The target is acylphosphatase from Acidiferrobacter.

Target sequence: MGLREEAMGCVRLTVTGTVQGVGFRAYVRDEARRLFITGWVRNRANGSVEVLACGPETALEALTERIAKGPAGAQVMGLEREMADEGRVPESFLVRYDEI

Starting nanobody, numbered sequentially along the chain like the target: QVQLQESGGGLVQPGGSLRLSCAASGRTSGIFSMSWFRQAPGKEREFVAVAFRASGATFYADSVQGRFTVSRDDAKNTVYLQMNSLKPEDTAVYYCAILLQVSPGRYQVYWGQGTQVTVSA

Co-folded model of the target and the binder:
Amino acid sequence: MGLREEAMGCVRLTVTGTVQGVGFRAYVRDEARRLFITGWVRNRANGSVEVLACGPETALEALTERIAKGPAGAQVMGLEREMADEGRVPESFLVRYDEI
Amino acid sequence: QVQLQESGGGLVQPGGSLRLSCAASGRTSGIFSMSWFRQAPGKEREFVAVAFRASGATFYADSVQGRFTVSRDDAKNTVYLQMNSLKPEDTAVYYCAILLQVSPGRYQVYWGQGTQVTVSA
Repeated sequence: MGLREEAMGCVRLTVTGTVQGVGFRAYVRDEARRLFITGWVRNRANGSVEVLACGPETALEALTERIAKGPAGAQVMGLEREMADEGRVPESFLVRYDEI
Repeated sequence: QVQLQESGGGLVQPGGSLRLSCAASGRTSGIFSMSWFRQAPGKEREFVAVAFRASGATFYADSVQGRFTVSRDDAKNTVYLQMNSLKPEDTAVYYCAILLQVSPGRYQVYWGQGTQVTVSA
């Protein structure tokens, strides 16, 4: 009996609160890589952190929990999660430069 | 529309124990996580512990690992913090927080008013 293949997908997360300047992007990158999730994370000009994460649904839920916790020094005040349409799944997980 | 009420704080000697409770009432469907934070005078509020509803996972700040235990009673929408081996540096106002799904894909944090814990000889 073979293993059941898990559904793959992408989500976009927007995290608000005390989330910039506290090591949040590096934290997300490291957690995503441990979960074999691809995508990217960046700061946005409005003070939020934006994440694109692609992977199996169970890994995406785990990453969402880690993001909701955040690193030491962060205080997550809100989180938006939306399905993302990715025609091409990213090959790795990267920290991107800030959105202007 | 959602309210959080902490209880269980007080004065205790070093090495003692306290158990904090935080009950959520009002619009409580969709709780994603229940957390404890603390703030000592002159310091920024810091994370203490979190319990996630779906996974059951718990996480702790390094400073309290092994001494504090977070647990929850989902039927009562209540999170507990068992604090053992208390030290003077644990003195702070302890805040309960929940991350609540307020609409599909959208989560917001709600804070309690805090309960004072004082550890002194």

All structures and binding outcomes here are computed predictions, and none has been measured.

## Mutant 1: S55Y

The S55Y swap in CDR2 ranks lower than the starting design, which stays the reference. S55 hydrogen bonds to E65 on a target helix, whereas the tyrosine mutant cannot be placed reliably on the target. Tyrosine also has a hydroxyl, but its ring probably holds that group too far out to make the same bond.

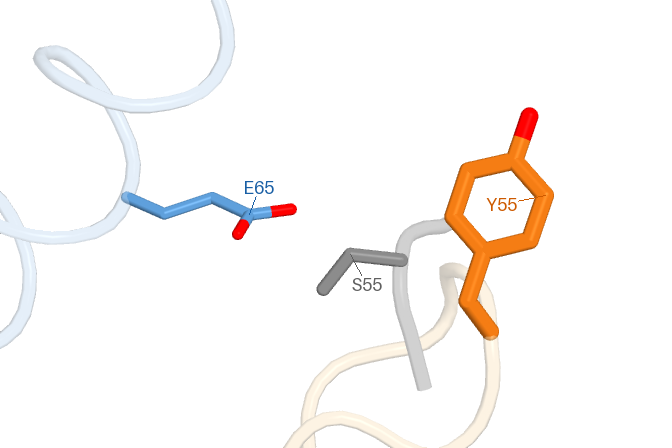
S55Y laid onto the earlier design's pose near target E65, with the old side chain in gray, the new one in orange and target residues in blue. The close-ups each come from a single predicted structure, whose polar contacts are dashed; a bond that most other predictions lack is treated as absent in the text.

## Mutant 2: F52Y

With F52Y, also in CDR2, predicted affinity falls. The original ring rests against target E65, and the mutant has no dependable binding pose. The swap adds only a hydroxyl, which suggests that the site lacks either room or a bonding partner for it.

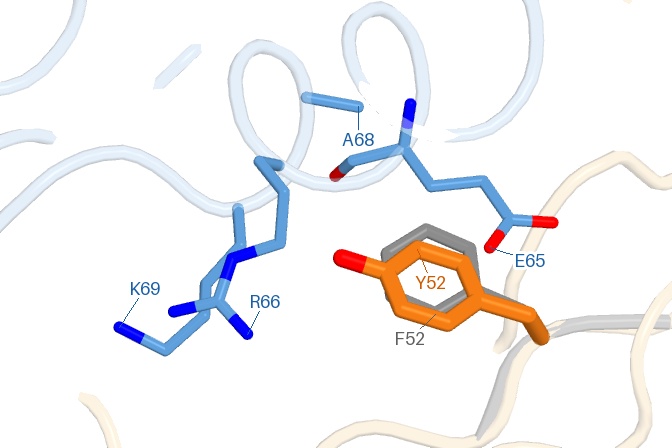
F52Y laid onto the earlier design's pose, with target E65, R66, A68 and K69.

## Mutant 3: Y107L

Y107L in CDR3 gives a poorer predicted binder. Y107 forms a backbone-to-backbone hydrogen bond with L79 on a target strand and also packs against that residue. With leucine, the pose becomes uncertain. Leucine has the same backbone groups, so the loss probably stems from the side chain, whose broad ring may have steadied the pairing.

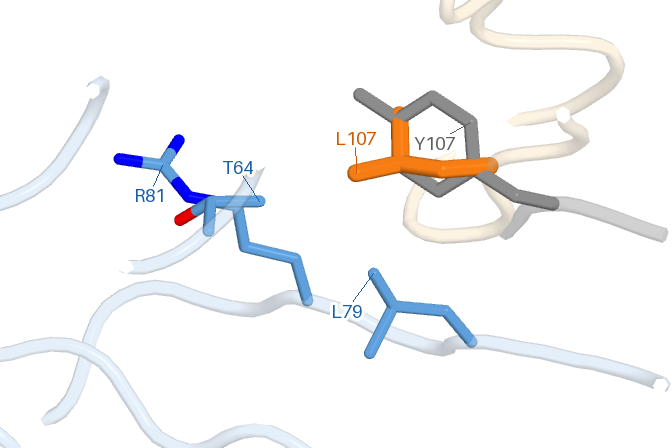
Y107L beside target T64, L79 and R81.

## Mutant 4: L99Y

The CDR3 swap L99Y ranks lower. L99 only grazes target A68, and the mutant yields no trustworthy complex. So light a contact does little to explain the result, although the larger ring may crowd the interface or disturb the loop.

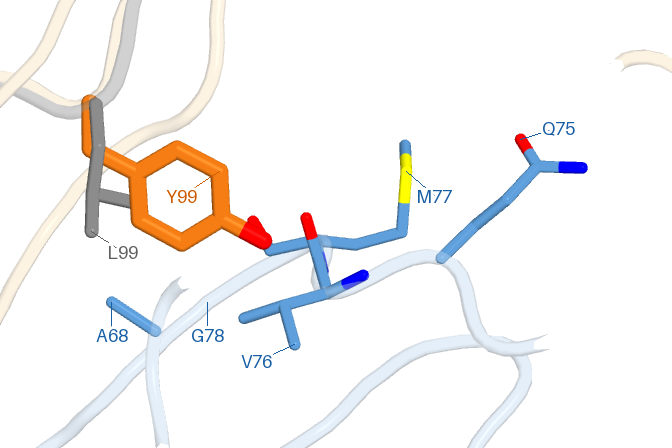
L99Y laid onto the earlier design's pose, with target A68, Q75, V76, M77 and G78.

## Mutant 5: V109L

Predicted affinity falls with V109L in CDR3. V109 hydrogen bonds through its backbone to that of target M77 and packs against the same residue, while the leucine mutant has no well-defined pose. Leucine branches one carbon farther from the backbone than valine, and that shape may fit poorly against the target strand.

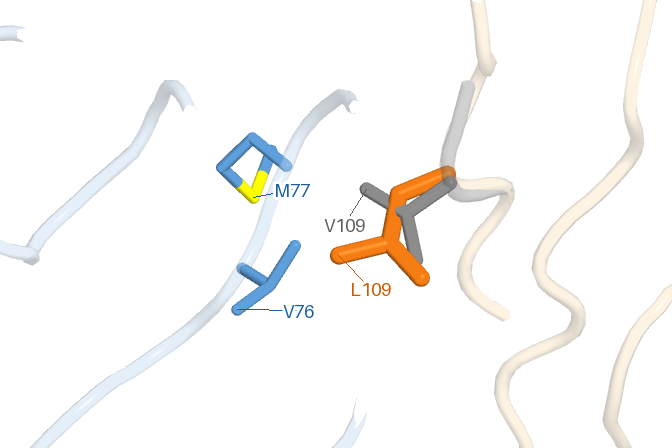
V109L laid onto the earlier design's pose, with target V76 and M77.

## Mutant 6: F52D

The F52D mutant is a poorer predicted binder than the starting design. The swap removes the ring that lies against target E65, and no reliable pose remains. Lost packing and a negative charge beside a glutamate are both plausible causes. Together with F52Y, this suggests that the position prefers a wholly nonpolar side chain.

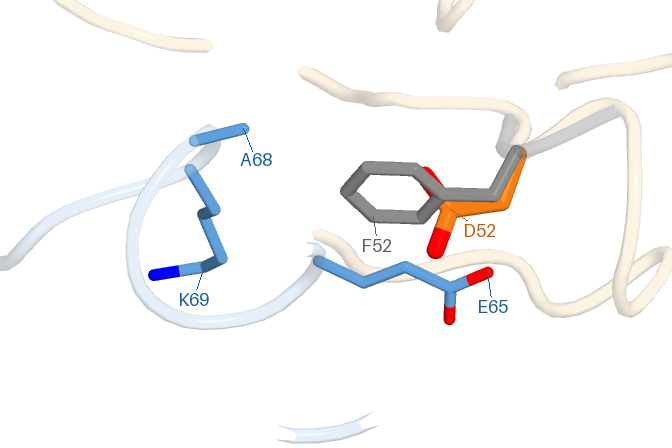
F52D laid onto the earlier design's pose, with target E65, A68 and K69.

## Mutant 7: V109I

V109I ranks higher and becomes the reference. I109 keeps both the backbone hydrogen bond and the packing with target M77, and elsewhere the binder's F52 gains a contact with target A68. Unlike leucine, isoleucine retains valine's branch next to the backbone, which may be why it fits. The new F52 contact suggests a small shift in how the nanobody sits, since the contacts at 109 alone do not explain the gain.

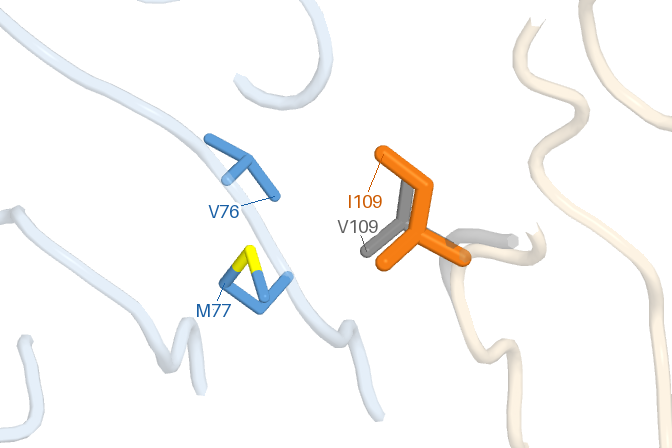
V109I beside target V76 and M77.

## Mutant 8: G105R

Predicted affinity falls sharply when CDR3 takes the G105R swap. In the reference, G105 makes a backbone-to-backbone hydrogen bond with target R81, but the arginine mutant cannot be positioned with confidence. Glycine has no side chain and can adopt backbone angles that strain other residues, so the loop may need its small size or its flexibility.

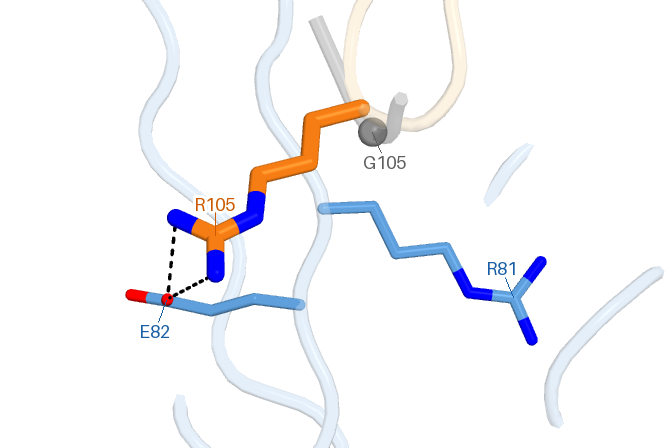
G105R beside target R81 and E82.

## Mutant 9: I109S

I109S makes a better predicted binder and replaces the V109I mutant as the reference. Serine preserves the backbone pairing and the packing with target M77, and it adds a side-chain hydrogen bond to the M77 backbone. That bond is the likely source of the gain. The edge of a strand exposes polar backbone groups, which a short hydroxyl side chain can engage and a hydrocarbon cannot.

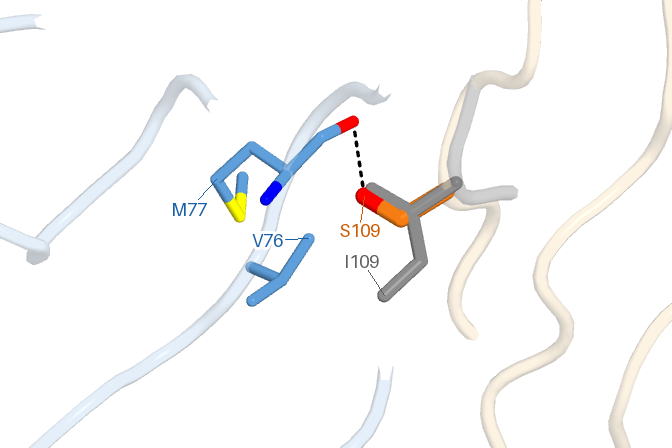
I109S beside target V76 and M77.

## Mutant 10: F59W

The CDR2 swap F59W ranks far lower than the reference. Both the old and the new ring pack against R66 and K69 of the target helix, so the contacts do not account for the drop. Aromatic rings generally lie well against long basic side chains, but the larger indole may fit this spot less comfortably.

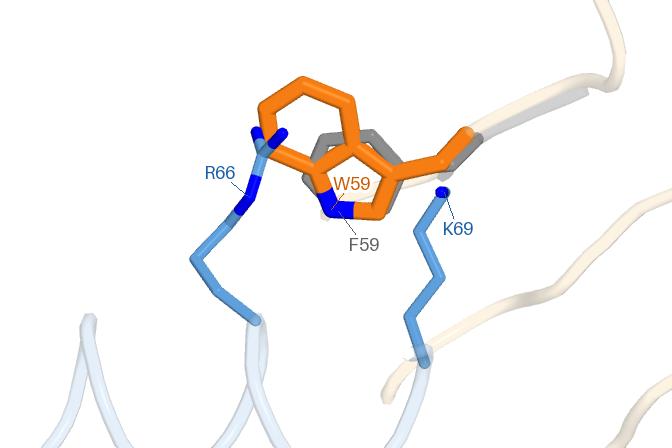
F59W beside target R66 and K69.

## Mutant 11: F32Y

With F32Y in CDR1, predicted affinity rises, and this mutant becomes the reference, carrying S109 with it. F32 packs against target E65 and A68. Y32 keeps those contacts and adds a hydrogen bond to target E61. The hydroxyl appears to pay off because a carboxylate lies within reach while the ring continues to pack on the helix.

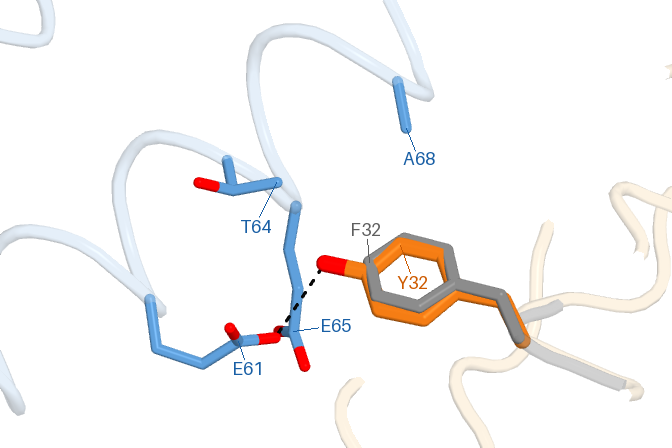
F32Y beside target E61, T64, E65 and A68.

## Mutant 12: F52Y

Tried again, now alongside Y32 and S109, F52Y ranks far lower. F52 lies against target E65 and A68 in the reference, and tyrosine once more leaves the pose unresolved. The chemical change that helps at binder position 32 thus hurts at 52, presumably because the hydroxyl meets a tighter or less polar setting there.

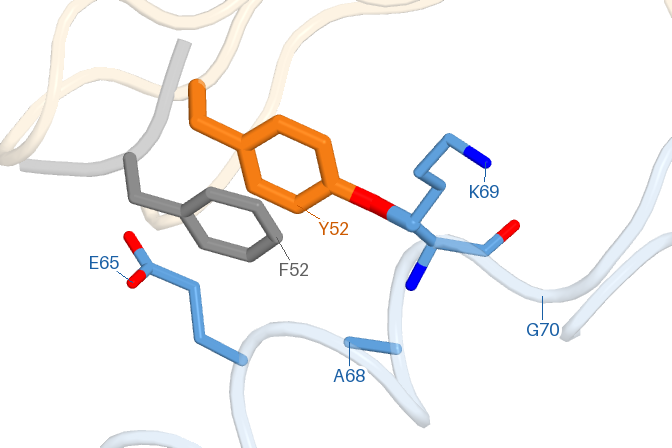
F52Y beside target E65, A68, K69 and G70.

## Mutant 13: G105Y

G105Y produces a much poorer predicted binder. Y105 retains glycine's backbone hydrogen bond with target R81 and adds no new contact, so the drop is not explained by a lost bond. Since an uncharged side chain also fares badly here, bulk or loop strain is a likelier cause than charge alone.

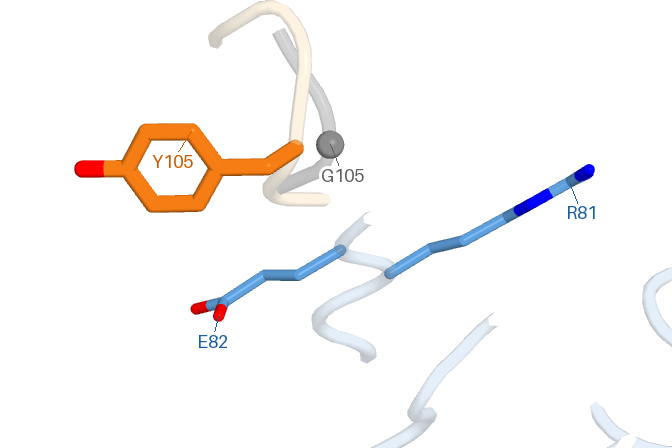
G105Y beside target R81 and E82.

## Mutant 14: Y32L

Predicted affinity falls steeply with Y32L. Y32 bonds to target E61 and packs against E65 and A68, whereas the leucine mutant settles into no convincing pose. Leucine lacks both the hydroxyl and the flat ring. Phenylalanine supports a pose without the hydroxyl, so the ring itself probably matters as well.

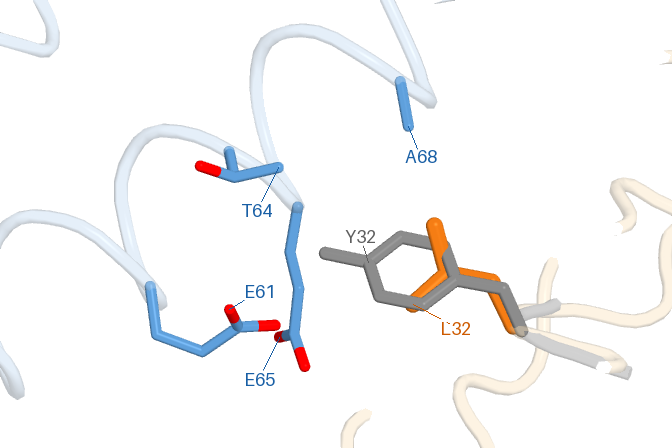
Y32L laid onto the earlier design's pose, with target E61, T64, E65 and A68.

## Mutant 15: F59N

The F59N mutant ranks far below the reference. It gives up the ring that packs against target R66 and K69, and its placement on the target is uncertain. A short polar amide probably cannot cover the hydrocarbon stretches of those side chains. With tryptophan also disfavored, the site seems to suit a ring of phenylalanine's size.

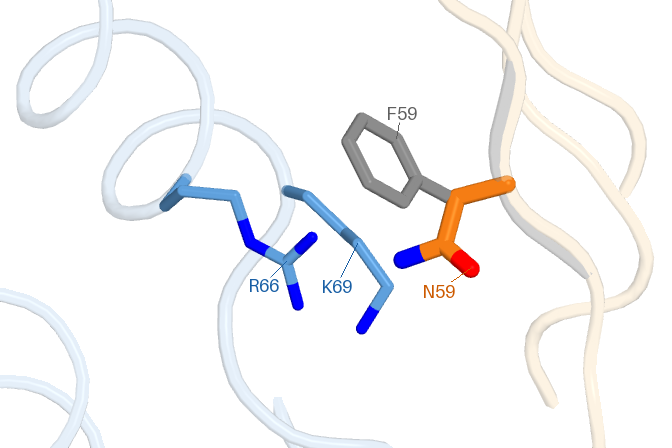
F59N laid onto the earlier design's pose, with target R66 and K69.

## Mutant 16: G105K

G105K is a far poorer predicted binder, and the reference is unchanged. G105 pairs with the backbone of target R81, but the lysine mutant has no credible pose. Arginine, tyrosine and lysine all rank far below glycine, consistent with a loop position that cannot accept a large side chain. Small replacements remain untested.

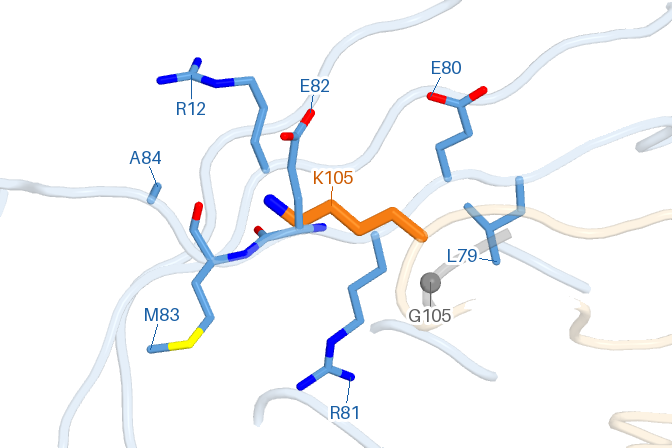
G105K laid onto the earlier design's pose, with target R12, L79, E80, R81, E82, M83 and A84.

## Final design

The best design overall is mutant 11, which differs from the start by F32Y and V109S, the latter reached by way of isoleucine. It ranks far higher than the starting nanobody, and its interface is predicted with confidence.

Final sequence: QVQLQESGGGLVQPGGSLRLSCAASGRTSGIYSMSWFRQAPGKEREFVAVAFRASGATFYADSVQGRFTVSRDDAKNTVYLQMNSLKPEDTAVYYCAILLQVSPGRYQSYWGQGTQVTVSA

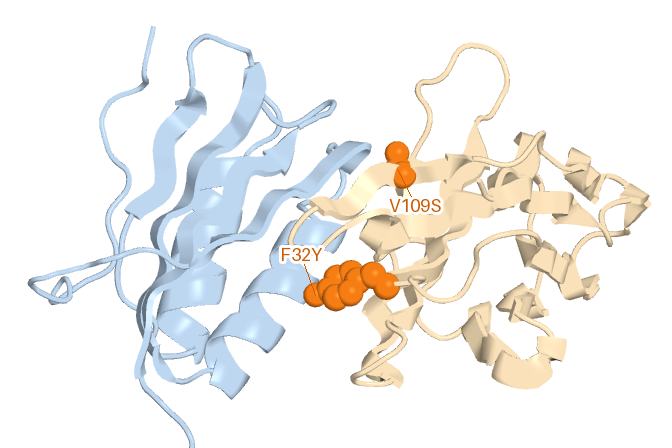
The whole final complex, with the target in pale blue, the binder in pale orange and the side chains that differ from the start as orange spheres.

## What the target wants from a binder

The predictions favor a binder that grips both the target helix spanning E61 to K69 and the strand spanning M77 to R81. On the helix, they favor aromatic packing with well-placed hydroxyls. Binder position 32 does best as tyrosine, which lies on target E65 and A68 and bonds to E61. Phenylalanine is preferred at binder position 52, against target E65 and A68, and at 59, against R66 and K69, while a small serine at 55 bonds to target E65. The binder's F47 and V50 also pack against target K69, though neither is varied here.

Along the strand, the predictions favor CDR3 backbone pairing, with binder G105, Y107 and S109 meeting target R81, L79 and M77, respectively. This pairing does best with glycine at 105, an aromatic ring at 107 and a short hydroxyl side chain at 109. Binder R106, also left unchanged, adds a salt bridge to target E80.

The changes to avoid in the binder, as modelled, are large side chains at 105, tyrosine at 55 or 99, tyrosine or aspartate at 52, tryptophan or asparagine at 59, and leucine at 32, 107 or 109. The swaps that the final design retains each keep their position's packing and add a hydrogen bond to a nearby target group.